# Nanobody mutants against Trm112p-like protein

The target was Trm112p-like protein from Sar.

Target sequence: MRLLTHNLLMCNRKQCTGGFPLRIVLDTDIDKDAQSVEESEFRPEFIQHLLPKLDWEALYKTAQELNLSPGVPPSYSEEDKKDENFLRAVHDVVMDVHILEGKLVCPNCNREYPVSKGIPNMLLTNDEV

Starting nanobody, numbered sequentially along the chain: QVQLVESGGGLVQAGGSLKVSCAASGRSIVAYDLAWFRQAPGKEREFVSGIDKLRDTHYADSVKGRFTISRDNTKNTVSLQMDSLKPEDTAVYYCAAAADYVDYPDDEEEYDYWGQGTQVTVSS

Structure prediction before any mutation:
């Protein structure tokens, strides 16, 4: 799961209102990395298009919790949107950081959504609806 | 693994409308990029429309202005509203999904999961 994808996910429970962002809990019980960096093509125009679609506060908080270096700044300006170094920093976080193994935890209701082989399972069981 | 099942195909007169739907199971589609492809008898499968996880949409030139793709993450479905149908739209329509971000929406190799298809027949 790309961090871009994580920024789009929220709690699916009917009783839960606005469970966002989901807290990432990495799987520490494996012989594989639970998090990886997978380099992808940098497309500055795509990153510019993406900026207004991101919840920036959630992205910044998530990058801090994952101890990403250099991560992203807590805010950005209109001048940053034209700065290729800023756009590369955003790309490196949202496109290239992957969560492979662990779970996503709702901050409101504590519902856990597993992540396996980089795929989040956001479906509810029958007894949860 | 996500499983995809198309429905809503059928016989329609030229100039008519039809809506095809794709129900996903096993996984939520919220993290998926989704597309419709079609295959007419004796032809290669061709791209029709795509909708990514950011809700950005793409259309083949032959369907622009007539077809509308949508996704409902709550119902776990992707749909294709087909208006002003032509006999040339006659095909098996396939739902496709990718768990990763799709760089080239019209490239069928970008999509990992496929439905079995639903037949759409447009009579003249």
């Amino acid at each position: 799961m790309r961090l871009l994808t994580h920024n789009l996910l929220m709690c699916n429970r009917k009783q839960c209102t606005g469970g966002f962002p989901l807290r990432i809990v990495l799987d520490t019980d494996i012989d594989k990395d639970a998090q990886s960096v997978e380099e992808s093509e940098f497309r500055p125009e795509f990153i510019q298009h993406l900026l207004p679609k991101l919840d920036w506060e959630a992205l910044y908080k998530t990058a801090q919790e994952l101890n990403l270096s250099p991560g992203v700044p807590p805010s950005y300006s209109e001048e940053d949107k034209k700065d290729e170094n800023f756009l590369r920093a955003v790309h490196d976080v949202v496109m290239d950081v992957h969560i492979l193994e662990g779970k996503l935890v709702c901050p409101n209701c504590n519902r856990e959504y597993p992540v396996s082989k980089g795929i989040p399972n956001m479906l509810l069981t029958n007894d949860e609806v | 693994q996500v499983q995809l099942v198309e429905s809503g195909g059928g016989l329609v007169q030229a100039g008519g409308s039809l809506k095809v739907s794709c129900a996903a199971s096993g996984r939520s589609i919220v993290a998926y990029d989704l597309a419709w492809f079609r295959q007419a008898p004796g032809k290669e499968r061709e791209f029709v429309s795509g909708i990514d996880k950011l809700r950005d949409t793409h259309y083949a030139d032959s369907v622009k202005g007539r077809f509308t793709i949508s996704r409902d993450n709550t119902k776990n479905t992707v749909s294709l509203q087909m208006d002003s149908l032509k006999p040339e739209d006659t095909a098996v329509y396939y739902c496709a999904a990718a768990a990763d971000y799709v760089d080239y929406p019209d490239d069928e190799e970008e999509y990992d999961y496929w439905g079995q298809g639903t037949q759409v027949t447009v009579s003249s």

All structures and binding effects described here were predicted by computation, and none was measured.

Mutant 1. The edit was methionine in place of the binder's Lys53, a CDR2 residue that rested against target Leu8. Predicted affinity showed a large improvement over the starting design. Met53 packed against target Thr5 and Leu8, while binder Asp100, Tyr101 and Asp103 gained contacts with target Arg2, Leu4 and Arg43, respectively. An uncharged, flexible side chain probably suited this largely nonpolar helix surface better than lysine. This mutant became the reference.

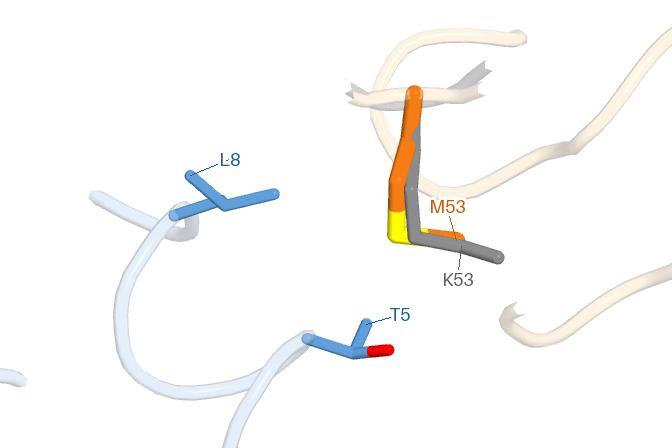
Methionine in place of binder Lys53, near target Thr5 and Leu8, with the old side chain gray, the new one orange and target residues blue. In every panel, a dashed line is a polar contact in that particular model; the text counts only contacts that most of the models share.

Mutant 2. Lysine went in place of binder Tyr104, a CDR3 residue that had hydrogen-bonded to target Glu41. The expected effect on affinity was detrimental, and the reference stayed. Lys104 found no lasting contact despite the nearby opposite charge. The rigid tyrosine may have presented its hydrogen-bonding group more reliably.

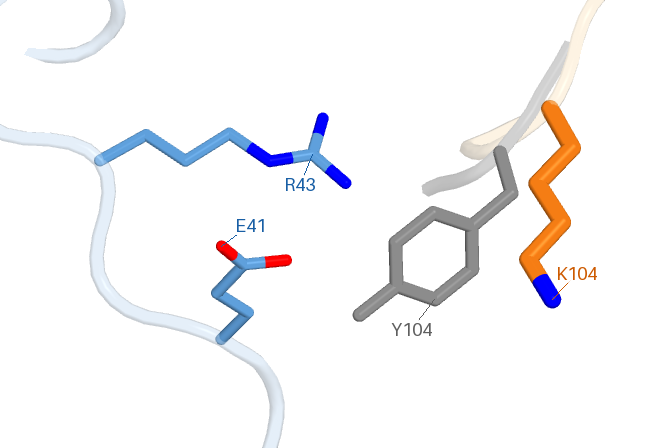
Lysine in place of binder Tyr104, with target Glu41 and Arg43.

Mutant 3. Serine was put in place of binder Asp100 in CDR3. The aspartate had lain against target Met1 and Arg2, hydrogen-bonding to the Arg2 backbone and to Thr5. Modelled with the target, this mutant seemed a much weaker binder and was dropped. It could not be placed with confidence, suggesting that the shorter, neutral serine failed to replace the carboxylate's hold on the target's N-terminus.

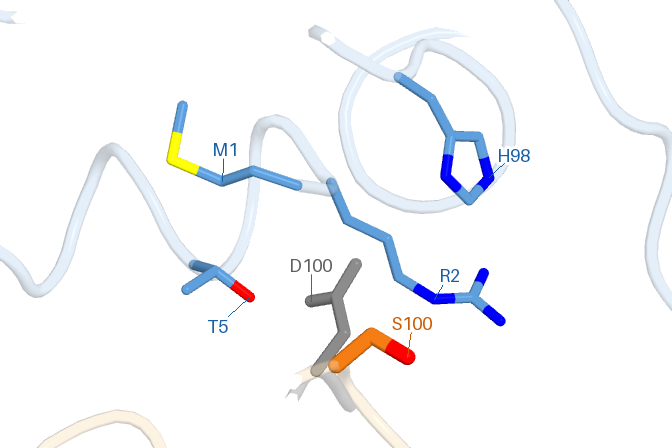
Serine in place of binder Asp100, overlaid on the reference pose, with target Met1, Arg2, Thr5 and His98.

Mutant 4. The binder received histidine in place of Gly26 (CDR1) and glutamate in place of Tyr101 (CDR3). Gly26 had grazed target Leu123, while Tyr101 had packed against target Leu4, Phe46 and Met95 and made a backbone hydrogen bond to Arg2. Predicted affinity showed no real departure from the reference, which was retained. His26 still only grazed Leu123, and Glu101 kept just Phe46. The pose shifted: binder Met53 traded target Thr5 for Leu4, and binder Ala99 and Asp100 lost packing against target Ile119 and Arg2. The contacts did not explain why these losses were tolerated.

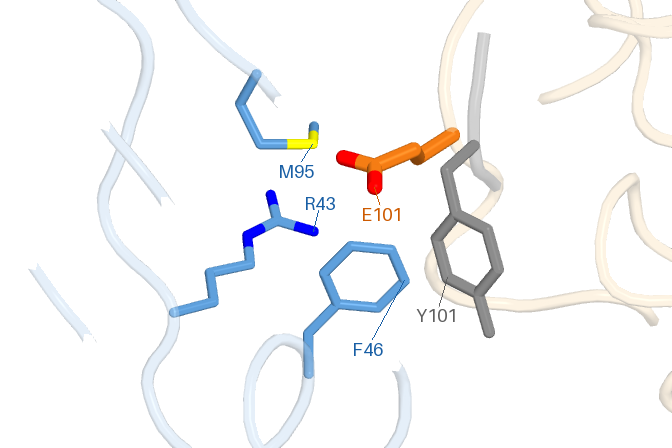
Glutamate in place of binder Tyr101, with the old binder overlaid on the new pose, near target Arg43, Phe46 and Met95.

Mutant 5. This combined serine in place of binder Leu54 with glutamine in place of Tyr101. Leu54, in CDR2, had nestled against target Leu8, Phe46, Leu50 and Lys53, and Tyr101 against the adjoining nonpolar patch. The computed effect on affinity was strongly detrimental, and neither edit was kept. No reliable pose emerged. Since a polar residue at 101 had been tolerated in mutant 4, losing the leucine was the likelier cause, though it was not tested alone.

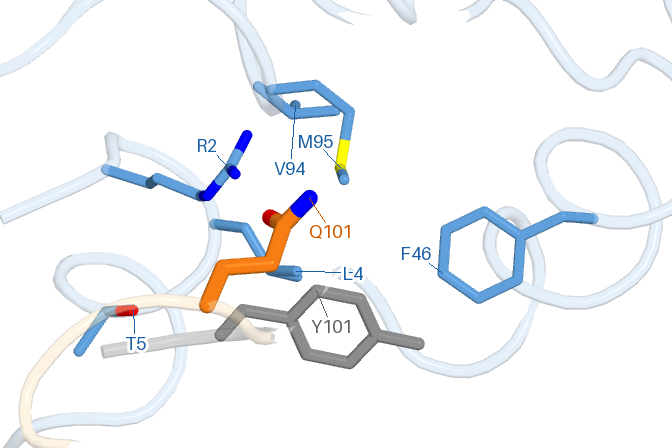
Glutamine in place of binder Tyr101, overlaid on the reference pose, near target Arg2, Leu4, Phe46 and Met95.

Mutant 6. Tyrosine in place of binder Leu54 was paired with serine in place of Asp100. The leucine had touched the target's hydrophobic helix faces, and the aspartate its N-terminus. In the model this appeared a far weaker binder, and the reference stood. Its position on the target was uncertain. Ser100 alone had done as much, so little could be inferred about tyrosine at 54.

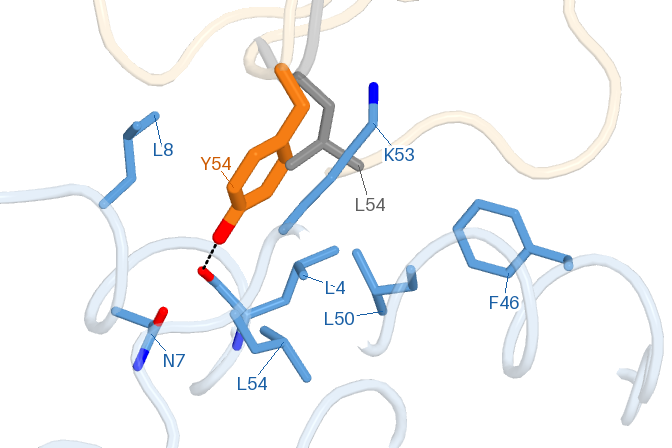
Tyrosine in place of binder Leu54, among target Leu8, Phe46, Leu50 and Lys53.

Mutant 7. The binder edits were glutamine in place of Arg27, a CDR1 residue that brushed target Asn121 and Leu123, and phenylalanine in place of Asp100, the partner of target Met1, Arg2 and Thr5. Predicted affinity declined from the reference, and both were discarded. Gln27 packed against target Ile119, but Phe100 only skimmed Arg2, and binder Met53, Ala99 and Tyr101 each lost a contact. The ring's inability to make aspartate's hydrogen bonds plausibly contributed, although the edits were not separated.

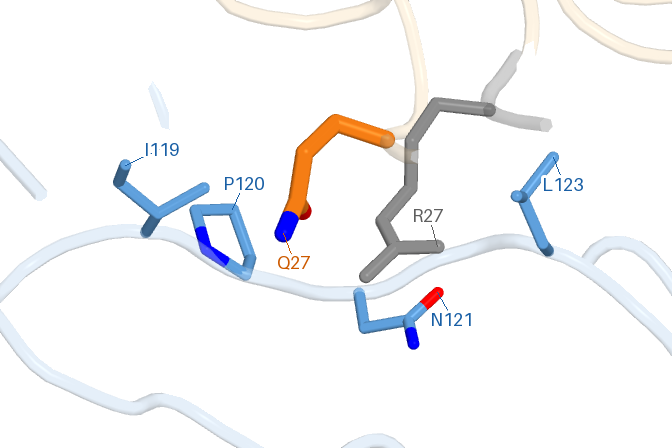
Glutamine in place of binder Arg27, near target Ile119, Pro120, Asn121 and Leu123.

Mutant 8. Aspartate went in place of binder Tyr104, the hydrogen-bond partner of target Glu41. The expected effect on affinity was unfavorable, leaving the reference unchanged. Asp104 made no stable contact, and the links from binder Ala99 to target Ile119 and from binder Asp103 to target Arg43 disappeared. With both charges faring poorly here, loss of the tyrosine itself seemed the common cause.

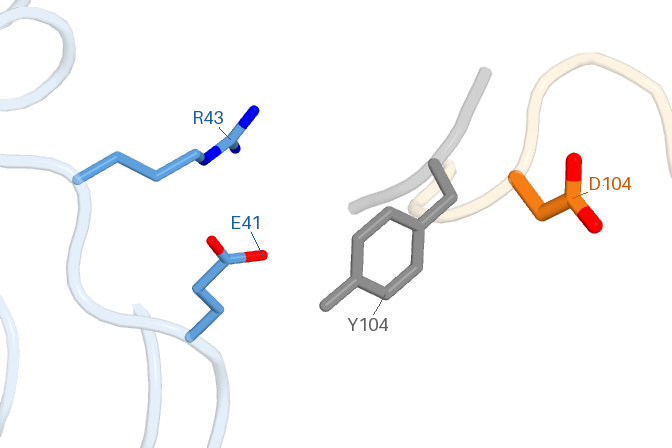
Aspartate in place of binder Tyr104, with target Glu41 and Arg43.

Mutant 9. Histidine was put in place of binder Asp56 in CDR2, which had packed against and hydrogen-bonded to target His49 and formed a salt bridge with target Lys53. The modelled mutant looked a much weaker binder and was set aside. It had no dependable pose. A small acidic group probably suited the space beside these two residues better than a bulkier, mostly neutral ring.

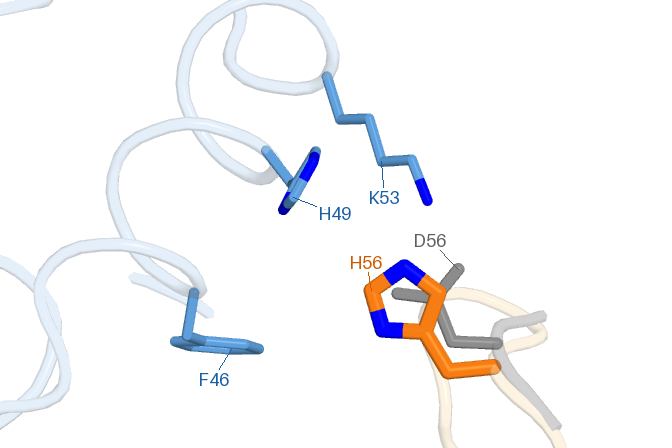
Histidine in place of binder Asp56, with target Phe46, His49 and Lys53.

Mutant 10. The edit was threonine in place of binder Asp103, a CDR3 residue with a salt bridge to target Arg2 and a backbone hydrogen bond to target Arg43. Predicted affinity was about level with the reference, so Asp103 stayed. Thr103 packed against Arg43 instead. Either that compensated, or the salt bridge had contributed little.

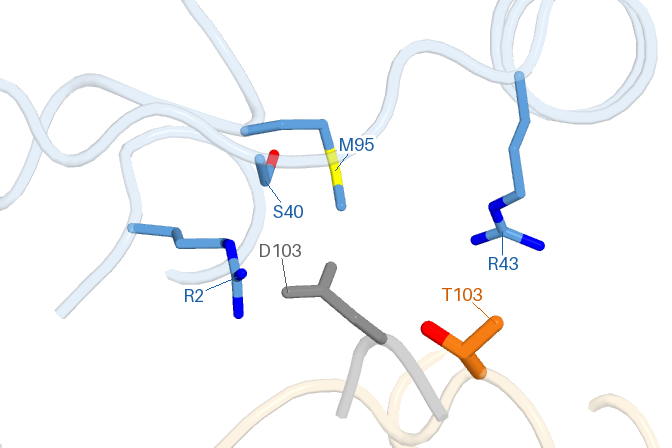
Threonine in place of binder Asp103, near target Arg2, Ser40, Arg43 and Met95.

Mutant 11. The binder received isoleucine in place of Val30, which rested on target Leu9 from CDR1, and proline in place of Glu108, a CDR3 residue with no persistent target contact. The computed effect on affinity was beneficial, and this became the reference. Ile30 only brushed target Leu8, and Pro108 remained out of contact, so the contacts did not account for the gain. Proline may have stiffened the loop, but neither edit could be credited alone.

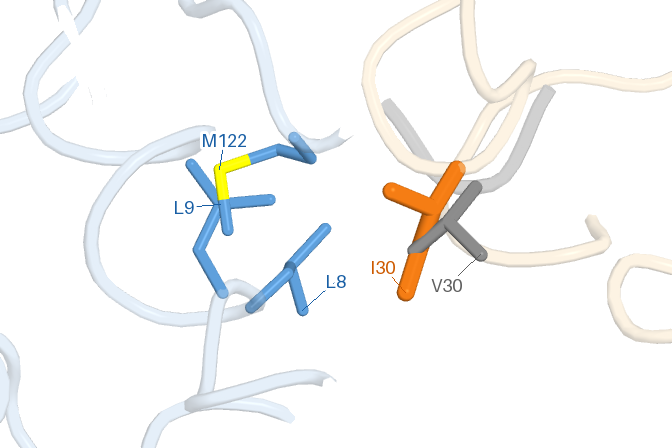
Isoleucine in place of binder Val30, with target Leu8, Leu9 and Met122.

Mutant 12. Glycine went in place of binder Arg55, a CDR2 residue that had no steady partner on the target. Modelled in the complex, the mutant was seemingly a stronger binder, and it took over as the reference. Gly55 made no lasting contact either, and binder Asp56 lost its salt bridge to target Lys53. Contacts thus offered no explanation, though glycine may have eased the turn between binder Leu54 and Asp56.

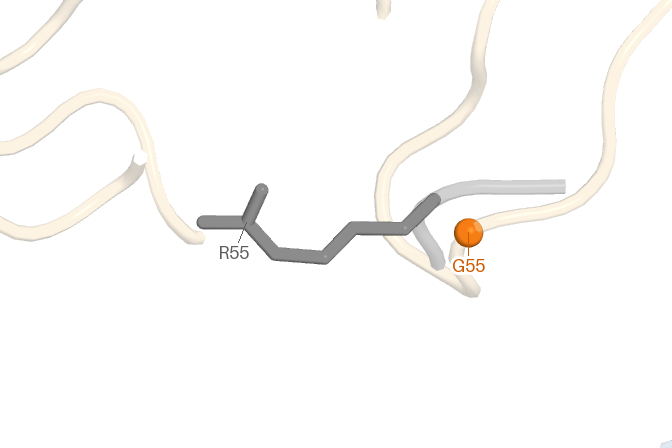
Glycine in place of binder Arg55, with no target residue near enough to draw.

Mutant 13. Serine in place of binder Gly26, which skimmed target Leu123, came with proline in place of Asp100, which held target Met1, Arg2 and Thr5. Predicted affinity fell far below the reference, and neither edit was carried forward. No pose could be trusted. Proline removed the carboxylate and constrained the backbone, making it the likelier cause given mutant 3, although Ser26 was not isolated.

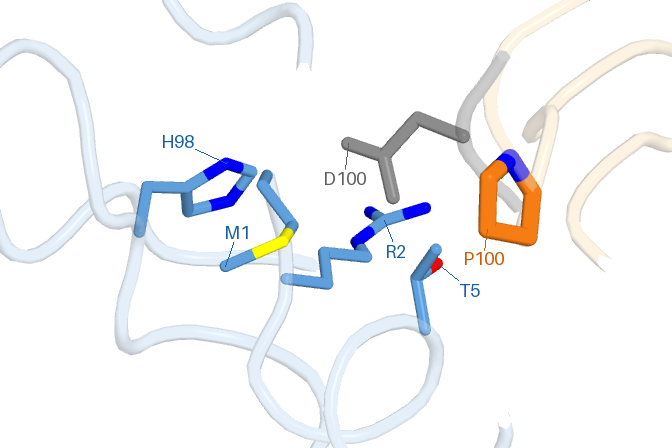
Proline in place of binder Asp100, overlaid on the reference pose, with target Met1, Arg2, Thr5 and His98.

Mutant 14. Isoleucine was put in place of binder Arg27, which by now hydrogen-bonded to the backbone of target Asn12 and packed against target Leu124. The expected effect on affinity was detrimental, and the reference was kept. Ile27 made only glancing contact with target Leu123. Losing arginine's reach and hydrogen bond apparently outweighed a regained backbone hydrogen bond from binder Asp103 to target Arg43.

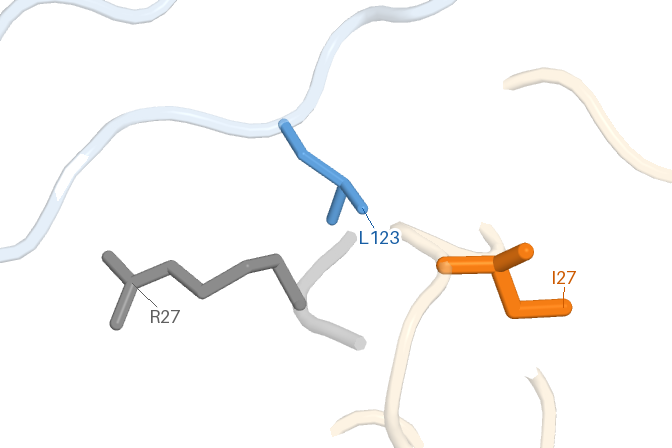
Isoleucine in place of binder Arg27, with the old binder overlaid on the new pose, beside target Leu123.

Mutant 15. Phenylalanine in place of binder Gly26 was combined with isoleucine in place of Arg27. The glycine had grazed target Leu123, and the arginine had engaged target Asn12 and Leu124. In the model this appeared a stronger binder, and both edits were kept. Phe26 packed against target Leu123, Asn126 and Val129 and formed a backbone-to-backbone hydrogen bond with Leu124, while Ile27 just brushed Met122 and Leu123. Binder Ser28, Ala31 and Ala99 gained packing against target Asn12, Leu8 and Pro120, respectively. Because Ile27 alone had been unfavorable, the gain pointed to Phe26, at least alongside Ile27. Its nonpolar ring probably covered a C-terminal patch that histidine had not engaged in mutant 4.

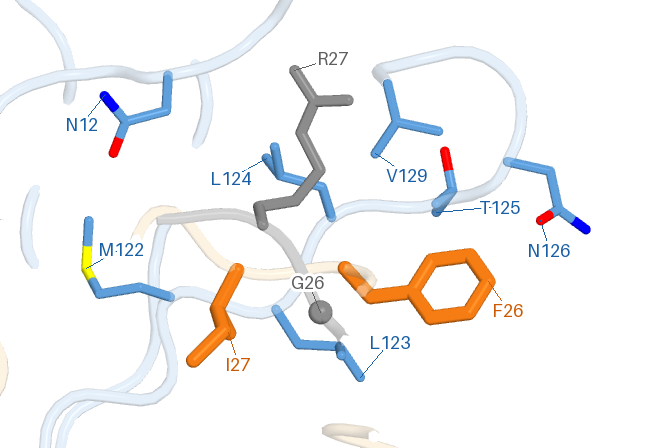
Phenylalanine and isoleucine in place of binder Gly26 and Arg27, near target Asn12, Leu123, Leu124, Asn126 and Val129.

Mutant 15 was the best design overall, carrying Phe26, Ile27, Ile30, Met53, Gly55 and Pro108. Its interface was modelled with confidence, and it was predicted to bind far better than the starting nanobody.

Final sequence: QVQLVESGGGLVQAGGSLKVSCAASFISIIAYDLAWFRQAPGKEREFVSGIDMLGDTHYADSVKGRFTISRDNTKNTVSLQMDSLKPEDTAVYYCAAAADYVDYPDDPEEYDYWGQGTQVTVSS

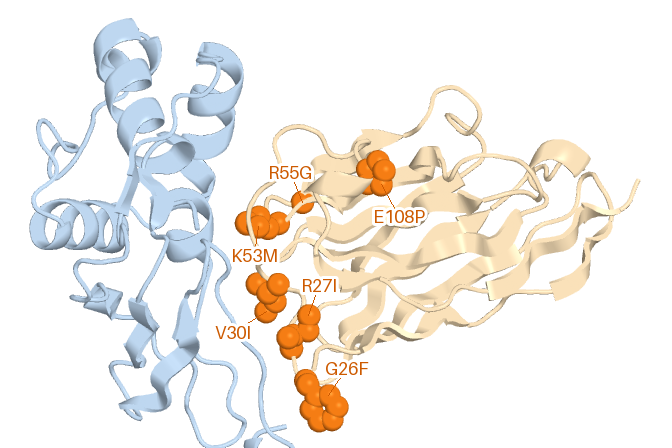
The final complex, with the target pale blue, the binder pale orange and side chains that differ from the start as orange spheres.

Against this target, the predictions favored nonpolar packing held by two acidic anchors. The packing came from binder Met53 on target Thr5 and Leu8, binder Leu54 on target Phe46, Leu50 and Lys53, and binder Phe26 on the target's C-terminal stretch. The anchors were binder Asp100, at target Arg2 and Thr5, and binder Asp56, at target His49. Every mutant that replaced either aspartate or Leu54 was predicted to bind less well, although Leu54 was only changed alongside other edits.

The predictions also favored tyrosine at binder position 104, glycine at 55, and Ile30 and Pro108 as a pair. Binder Tyr101 packed against target Leu4, Phe46 and Met95, yet gave way to glutamate in one double mutant without predicted cost, and position 103 accepted threonine. The choices to avoid on the binder, by these predictions, were lysine at 53, serine at 100, histidine at 56, lysine or aspartate at 104, and isoleucine at 27 without phenylalanine beside it.